# Nanobody replacements against a bacterial flavin reductase-like protein

Target, a bacterial flavin reductase-like domain-containing protein (possibly a single domain of it): MDHATTYLTKVDINSLQFNPCIEIGRNWMLITGGSPDAWNTMTASWGGMGHLWNKDVCFIFVRRNRHTWKFIQEGELFALSFFDASWKKALAYCGSVSGRDVDKTVETGLQPLALPGGSVTFRQARLVVECRKLYTGQIAPEGFLDPSLLDFYPEKQWHDMYVGEIIGLFSGRTE

Starting binder, a 113-residue nanobody: QVQLVESGGGLVQPGRSLRLSCAASGYIFEGALLAWYRQAPGKQRELVASIYDEDFTNYADSVKGRFTISRDNGKNTVYLQMNSLKPEDTAVYYCNVGLEEYWGQGTQVTVSS

Predicted structure:
């Protein structure tokens, strides 16, 4: 697996222009768990970025029935990868199949890269956020103040929530 | 408020066809990843077919060549054409917006002689 620093440039969070509502909710992202030796990725449209415990953090939400969940739960790191619109069909593919059943890199042409922290991203990514897990929780049924949101959980497959400290931020080359 | 309403289920004999429809209110299907799932008694819900646009579809191996997913963005509706139905296709079929995780209430399909 090639190294991310060959193809991506480390950037400072102070220069980042990032609207999580658009970048996550409308443009989607890949959430990648595991290490270069054993990794898995999934498409997500839920998440956030913020500041908590005097750290810059990401929030991710993963159902336990997703194949990627095991890789995120058992590892120390996860990576978020964002793409321009030309890769939207690849994200739709990754969101419609399980990495248990297919090799998503073969089907999409995404080329995996090893991040400096030990997580995985893709050569084609426009923006990459490498995170170290700080906290895990759950969207628990007891927390719903709006009971109509329970319609997202017809099989009671609640999301686990992970808070990760941003330890690396990388952009695609502007060339 | 988002609502997904499935229709077109029923009892049919093996080898026959059904067409399922799912119409949305409060959500625009254009640009979305849409899917049909099914759940047989005592089994986990499984993906049947998904569609992102006219050129991108995906099917479970058990239904390839028999089922066709399609969409009509003007009617805000996704379809599942089910041909050559088998008893193994008996299930509740659910419409889904994959990444937004909206679900319909389901429609029963029963294939029995």
């Amino acid at each position: 697996m090639d190294h991310a620093t060959t193809y991506l440039t480390k950037v400072d969070i102070n220069s980042l222009q990032f609207n999580p509502c658009i970048e996550i909710g409308r443009n989607w992202m890949l959430i990648t768990g595991g290490s270069p030796d054993a990794w898995n990725t999934m498409t997500a449209s839920w998440g956030g970025m913020g500041h908590l415990w005097n750290k810059d953090v990401c929030f991710i939400f993963v159902r336990r029935n997703r194949h990627t969940w095991k890789f995120i739960q058992e590892g120390e790191l996860f990576a978020l990868s964002f793409f321009d619109a030309s890769w939207k069909k690849a994200l739709a593919y990754c969101g419609s199949v399980s990495g248990r059943d297919v090799d998503k890199t073969v089907e999409t042409g995404l080329q995996p890269l090893a991040l400096p922290g030990g997580s995985v991203t893709f050569r084609q990514a426009r923006l990459v956020v490498e995170c170290r897990k700080l906290y895990t929780g759950q969207i628990a049924p007891e927390g719903f103040l709006d009971p109509s949101l329970l319609d997202f959980y017809p099989e009671k497959q609640w999301h686990d929530m992970y808070v990760g400290e941003i330890i690396g931020l990388f952009s695609g080359r502007t060339e | 408020q988002v609502q997904l309403v499935e229709s077109g289920g029923g009892l049919v004999q093996p080898g026959r066809s059904l067409r399922l429809s799912c119409a949305a209110s409060g959500y625009i299907f254009e640009g979305a990843l849409l899917a049909w799932y099914r759940q047989a008694p005592g089994k986990q819900r499984e993906l049947v077919a998904s569609i992102y646009d006219e050129d991108f579809t995906n099917y479970a191996d058990s239904v390839k060549g028999r089922f066709t997913i399609s969409r009509d963005n003007g009617k805000n509706t996704v379809y599942l054409q089910m041909n050559s139905l088998k008893p193994e296709d008996t299930a509740v079929y659910y419409c889904n917006v994959g990444l937004e995780e909206y679900w319909g209430q389901g429609t029963q399909v029963t294939v029995s002689s």

The target site included a helical stretch carrying K88, K89, A92, Y93, G95 and S96, followed by loop residue V97. It also took in W28, the strand and loop from T43 to W46, loop residues R63, R66, E155 and H159, and helical S148, D151 and F152. The nanobody's CDR1 and CDR2 faced the first helical stretch, its CDR3 reached from W28 to R63 and F152, and its framework met E155.

All structures and outcomes here were model predictions, and experiments might show something different. Each mutant was built on and compared with the best design up to that point, called the reference. Numbering runs sequentially along each chain and follows no antibody scheme.

## Y52→V

Binder Y52, in CDR2, lay against target W28, K88, K89 and A92. With Y52→V installed, the nanobody was predicted to be an inferior binder. Valine kept only A92, probably because it was too short to span the surface that the ring had covered.

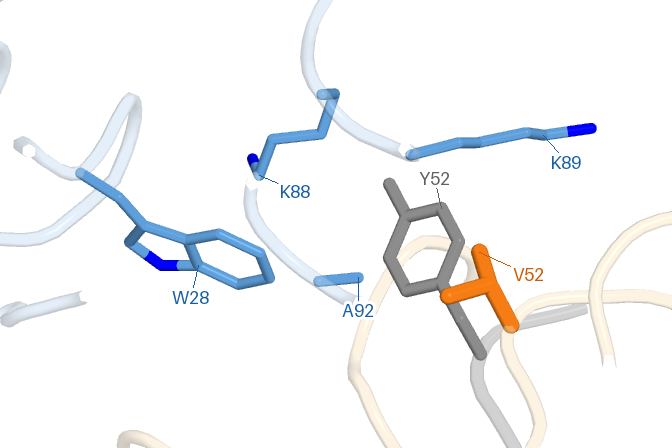
Y52→V beside target W28, K88, K89 and A92, with the old side chain gray, the new one orange and target residues blue. These views use one predicted model apiece and draw its polar contacts as dashes; the discussion ignores those that don't recur across predictions.

## E101→F

In CDR3, E101 formed a salt bridge with target R63 and a hydrogen bond with H159. The E101→F mutant looked like a worse binder than the reference in the prediction. Phenylalanine made neither interaction and only grazed target R66, suggesting that this basic patch needed a charged partner.

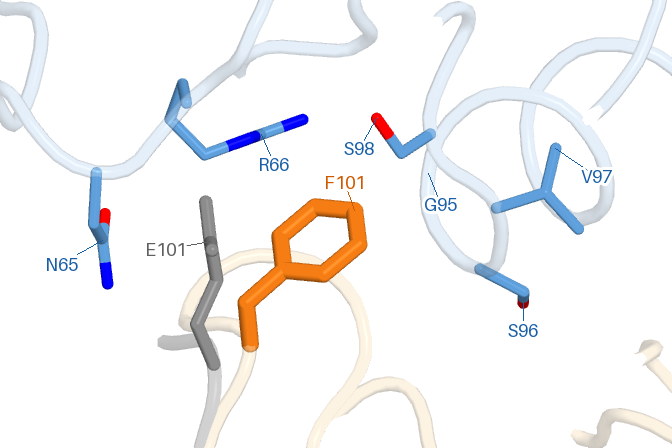
E101→F with the old binder overlaid on the new pose, showing target N65, R66 and G95 to S98.

## L33→A

L33, in CDR1, rested on target A92 and G95. The modelled interface for L33→A was far worse than that of the reference. The mutant could not be placed reliably, so its contacts were unknown. Alanine and glycine leave a helix face with little relief, and the binder probably needed leucine's bulk to reach it.

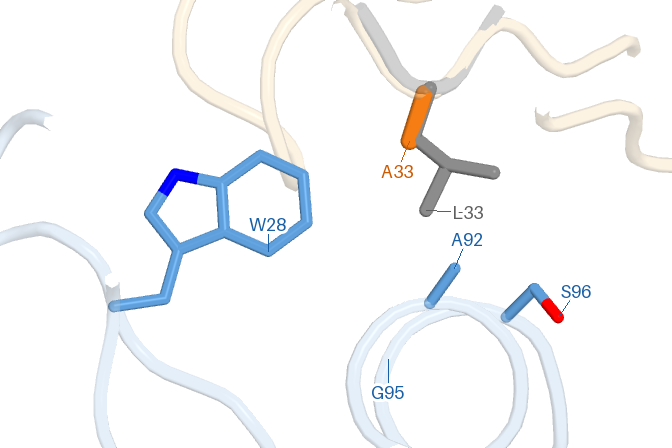
L33→A with target W28, A92, G95 and S96.

## G31→M

G31, also in CDR1, only brushed target W28. Once G31→M was introduced, the nanobody became a weaker binder in the model. Methionine reached target R26, but the new contact brought no net benefit. The contacts did not explain the decline, although the loop may have depended on glycine's backbone freedom.

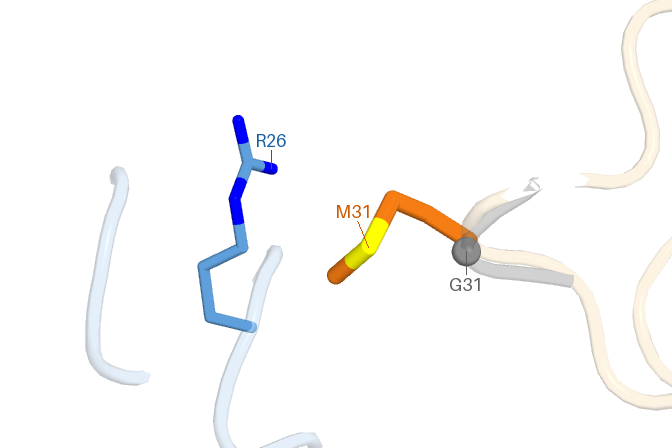
G31→M near target R26, with the old binder overlaid on the new pose.

## N58→Y

CDR2 residue N58 made glancing contact with target S96 and V97. Predicted affinity increased following N58→Y. Tyrosine settled against V97, and binder D55 gained a salt bridge with target K89. The ring likely covered the nonpolar valine better than a short amide could. This mutant became the reference.

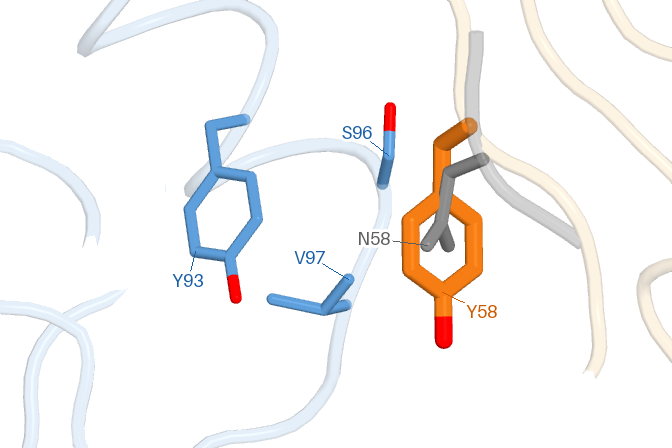
N58→Y with target Y93, S96 and V97.

## Y102→F

Y102, at the end of CDR3, leaned on target F152. With Y102→F installed, the nanobody was computed to be a superior binder. Phenylalanine touched both D151 and F152, and binder Q1 reached target S148. Binder D55 exchanged its salt bridge with K89 for simple packing, and binder W103 left target P154.

Removing the hydroxyl may have let the ring sit more comfortably against F152, though the mixed changes left the cause uncertain. The replacement was carried forward alongside Y58.

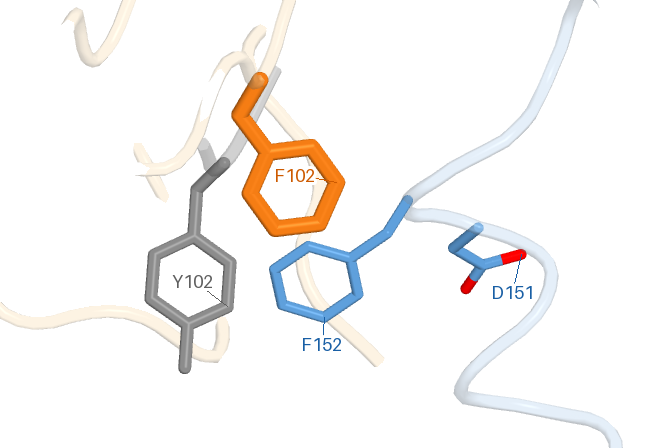
Y102→F with target D151 and F152.

## D55→S/L99→V

D55 in CDR2 lay against target K89, and L99 in CDR3 against W28, T43 and S45. The D55→S/L99→V mutant looked like a worse binder than the reference in the model.

Serine hardly reached K89. Valine kept leucine's partners and added A44, but neighbouring binder E100 lost its hydrogen bond to target W46. Either the loss of an acid near the lysine or a small rearrangement of CDR3 could have been responsible, as neither replacement was tried alone.

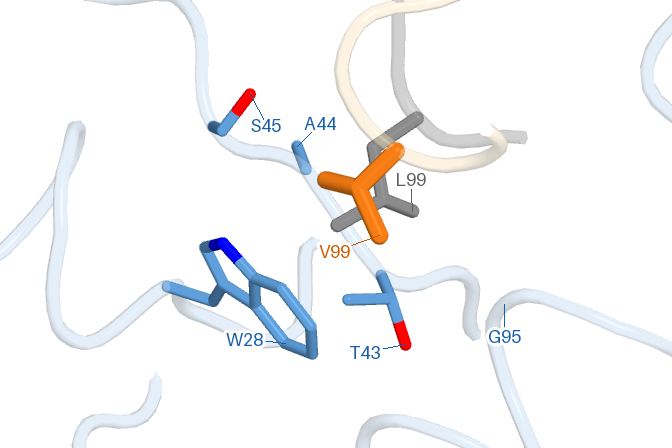
L99→V with target W28, T43, A44, S45 and G95.

## Y58→N/F102→L

In the reference, binder Y58 covered target Y93 and V97, while F102 met D151 and F152. The predicted interface for Y58→N/F102→L was much poorer.

Asparagine kept only Y93, and leucine only F152. The contacts of binder Q1 with S148 and D55 with K89 also disappeared. Undoing the earlier gain at position 58 probably accounted for part of the drop, but the share due to leucine could not be separated.

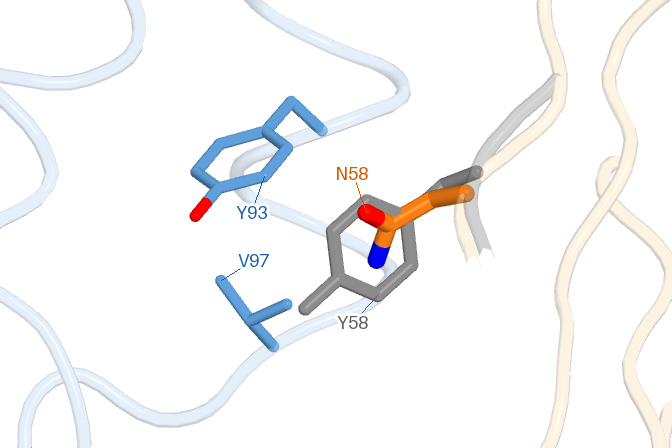
Y58→N with target Y93 and V97.

## G31→T/F56→L

G31 sat just within reach of target W28, and F56 in CDR2 spread over K89, A92 and Y93. Once G31→T/F56→L was introduced, the nanobody was expected to bind far more weakly.

Threonine still only skimmed W28, and leucine retained K89 alone. Elsewhere, binder L33 lost G95, D55 lost K89, and E100 lost a hydrogen bond to S45. Reduced coverage of the helix was a plausible cause, but replacing G31 had already been unfavorable once, and both changes may have contributed.

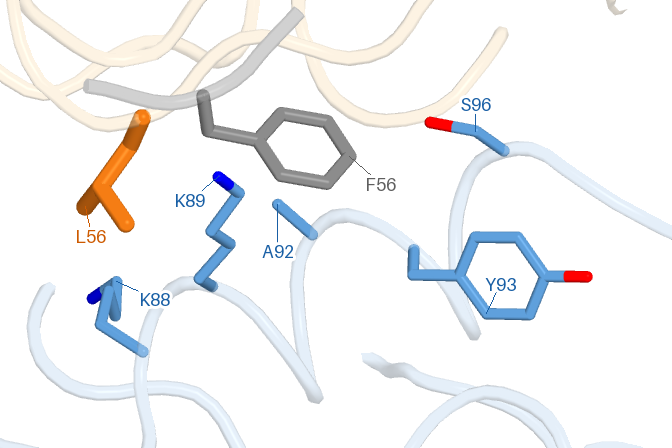
F56→L with target K88, K89, A92, Y93 and S96.

## E54→D

E54, in CDR2, had no lasting contact with the target. Predicted affinity was about the same following E54→D. Aspartate likewise stayed clear of the target, as might be expected when an acid outside the interface is merely shortened. The reference was unchanged.

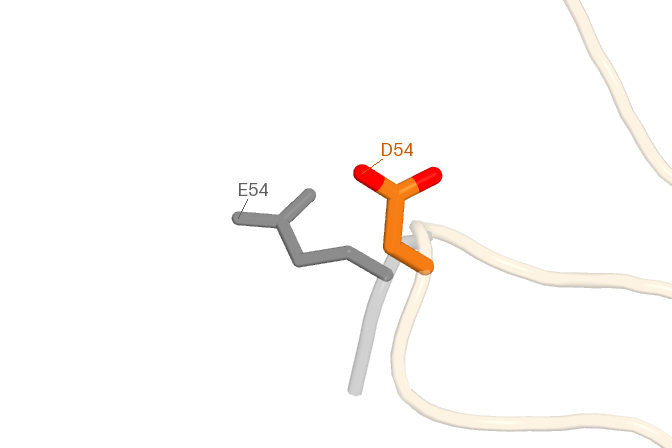
E54→D, with no target residue close enough to be drawn.

## E54→D/G98→I

Neither E54 in CDR2 nor G98 in CDR3 touched the target consistently. With E54→D/G98→I installed, the nanobody came out as a superior binder in the prediction.

D54 again made no contact, whereas I98 reached target G95. Binder F102 lost its contact with D151, which was evidently dispensable. Because E54→D alone had made little difference, the gain most likely came from isoleucine filling space above the target glycine. Both replacements entered the new reference.

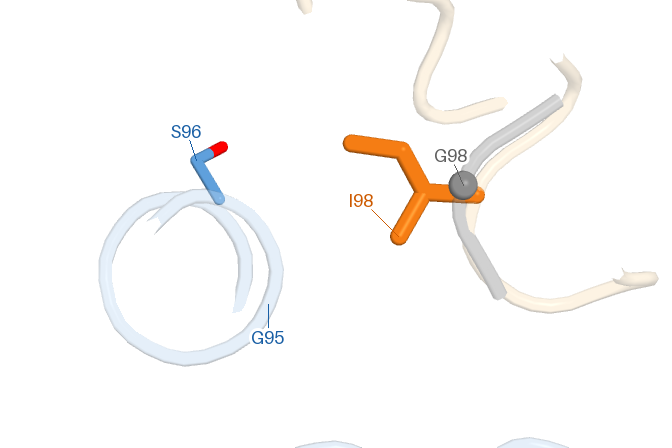
G98→I with target G95 and S96.

## S50→R

S50, at the start of CDR2, was hydrogen-bonded to target S96. The S50→R mutant looked like a far worse binder than the reference in the model.

Arginine preserved a hydrogen bond to S96 and also pressed against it. However, binder L33 lost W28 and G95, and framework R45 lost its salt bridge with target E155. The long side chain probably did not fit, and held other parts of the interface apart.

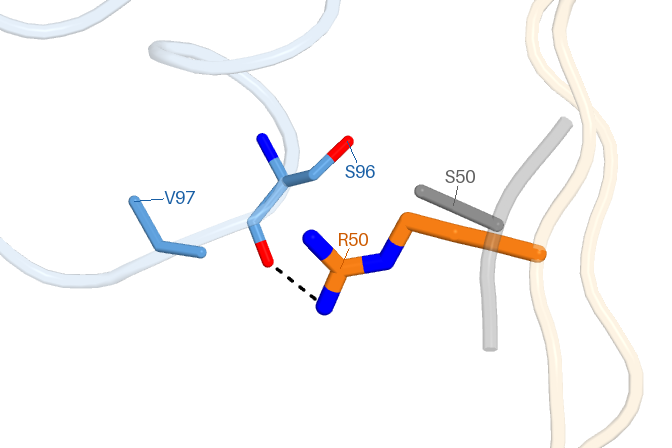
S50→R with target S96 and V97.

## Y52→E

Binder Y52 now contacted target W28, K88 and A92. The computed interface for Y52→E was worse than that of the reference.

Glutamate kept W28 and A92 but lost K88, despite their opposite charges. Binder E101 lost its hydrogen bond to H159, while F102 regained D151. Together with the valine mutant, this suggested that position 52 benefited from a broad ring lying against the tryptophan and the nonpolar stem of the lysine.

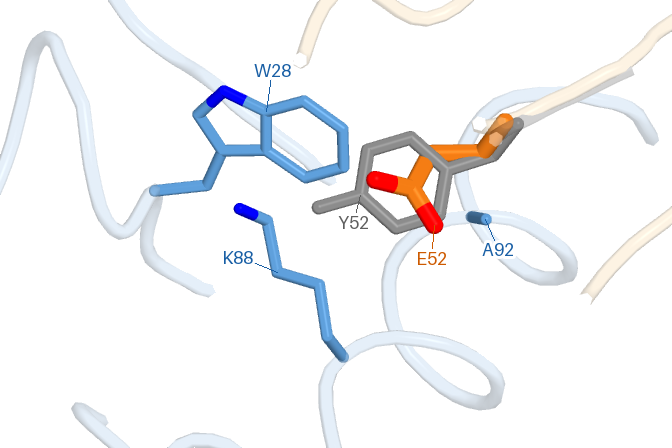
Y52→E with target W28, K88 and A92.

## L33→I

In this reference, binder L33 touched target W28, A92 and G95. Once L33→I was introduced, modelled binding became weaker.

Isoleucine held W28 and A92 but missed G95, and binder F56 lost K89. The two isomers have the same size, but isoleucine branches closer to the backbone. Shape therefore seemed to matter here, in addition to the bulk that alanine had lacked.

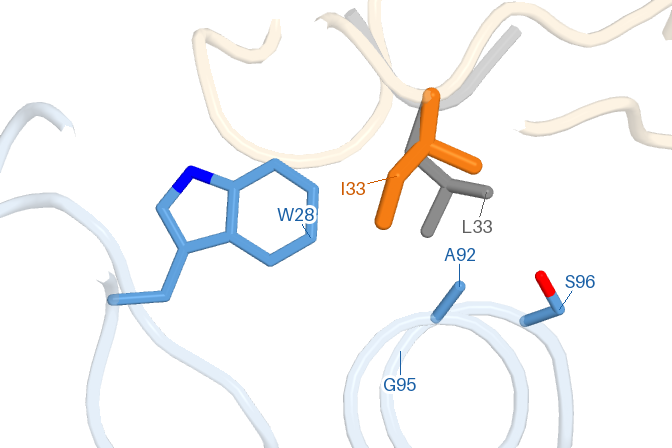
L33→I with target W28, A92, G95 and S96.

## Y52→R/Y58→W

Of the two CDR2 tyrosines, Y52 met target W28, K88 and A92, and Y58 met Y93 and V97. Predicted affinity fell sharply following Y52→R/Y58→W.

No dependable binding arrangement emerged, so new contacts could not be assigned. Arginine would have brought positive charge near K88 and K89, and tryptophan might have been too large at position 58. The effect of either alone remained unknown.

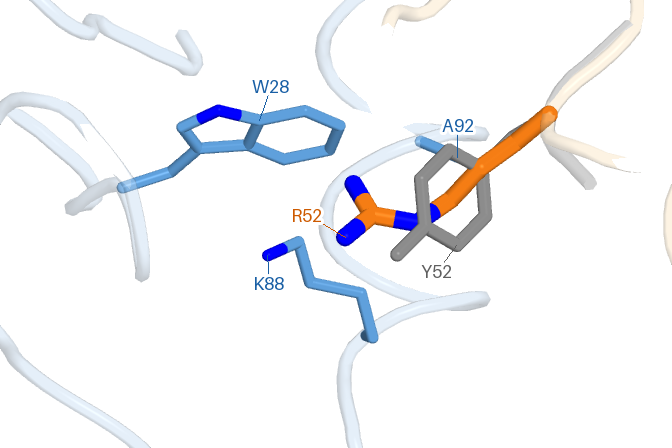
Y52→R overlaid on the earlier design's pose, with target W28, K88 and A92.

## E101→D

Binder E101 lay along target R63, forming a salt bridge with it and a hydrogen bond with H159. With E101→D installed, the nanobody was predicted to be a roughly equivalent binder.

Aspartate preserved both interactions and added packing against H159, and binder F102 regained D151. Set beside the phenylalanine mutant, this implied that the carboxylate mattered more than side-chain length. The reference kept E101.

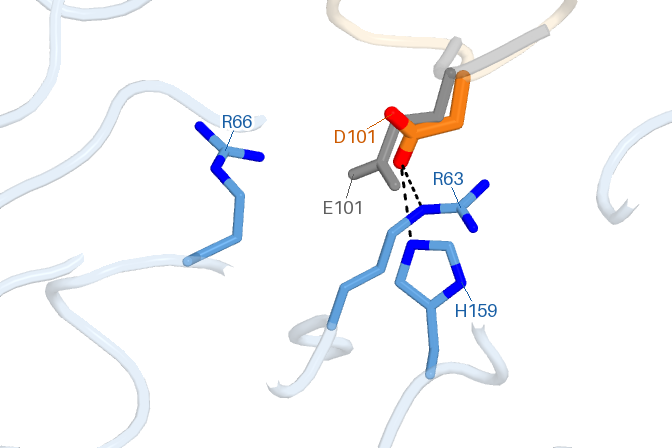
E101→D with target R63, R66 and H159.

## S50→Y

The hydroxyl-bearing binder residue S50 had its hydrogen bond to target S96. The S50→Y mutant looked far worse than the reference in the prediction.

Tyrosine contacted A92, Y93 and S96 and hydrogen-bonded to the Y93 backbone, but the whole nanobody shifted. Binder V2 and Y37 gained hydrogen bonds to D151 and S96 respectively, and F56 reached K88. Meanwhile, L33 lost G95, Y52 lost A92, and the bridge from R45 to E155 broke. As with arginine, a large side chain appeared to make its own contacts at the expense of more valuable ones.

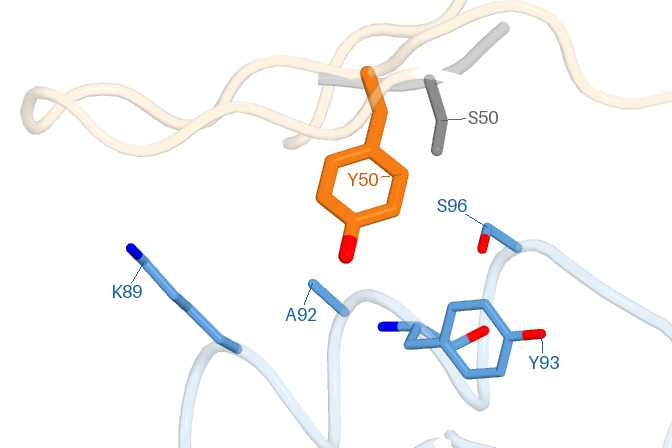
S50→Y with target K89, A92, Y93 and S96.

## Final design

The best design carried E54→D/N58→Y/G98→I/Y102→F. It was predicted to bind far better than the starting nanobody, and its interface was modelled with confidence.

Final sequence: QVQLVESGGGLVQPGRSLRLSCAASGYIFEGALLAWYRQAPGKQRELVASIYDDDFTYYADSVKGRFTISRDNGKNTVYLQMNSLKPEDTAVYYCNVILEEFWGQGTQVTVSS

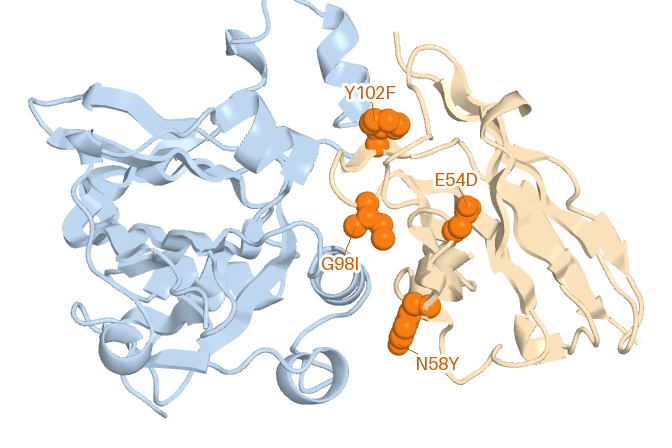
The final complex, with the target pale blue, the binder pale orange and side chains that differ from the start as orange spheres.

## What the target wanted

The predictions favored close nonpolar coverage of target W28 and the stretch from K88 to V97. That meant leucine at binder position 33, tyrosine at 52 and 58, and isoleucine at 98 over G95. F56 and L99 completed this surface, although both were replaced only in double mutants. At position 102, phenylalanine was preferred to tyrosine against target F152.

Among polar positions, the models favored a small serine at 50 facing target S96 and either acid at 101 facing R63 and H159. The final interface also kept binder R45 paired with target E155, and binder E100 hydrogen-bonded to target S45 and W46. Position 54 accepted either acid.

The predictions argued against bulky residues at 50, shrinking or reshaping L33, giving up the ring at 52, losing the acid at 101, and replacing G31 with methionine. New contacts alone were a poor guide, since the large side chains at position 50 gained some while displacing the packing around them.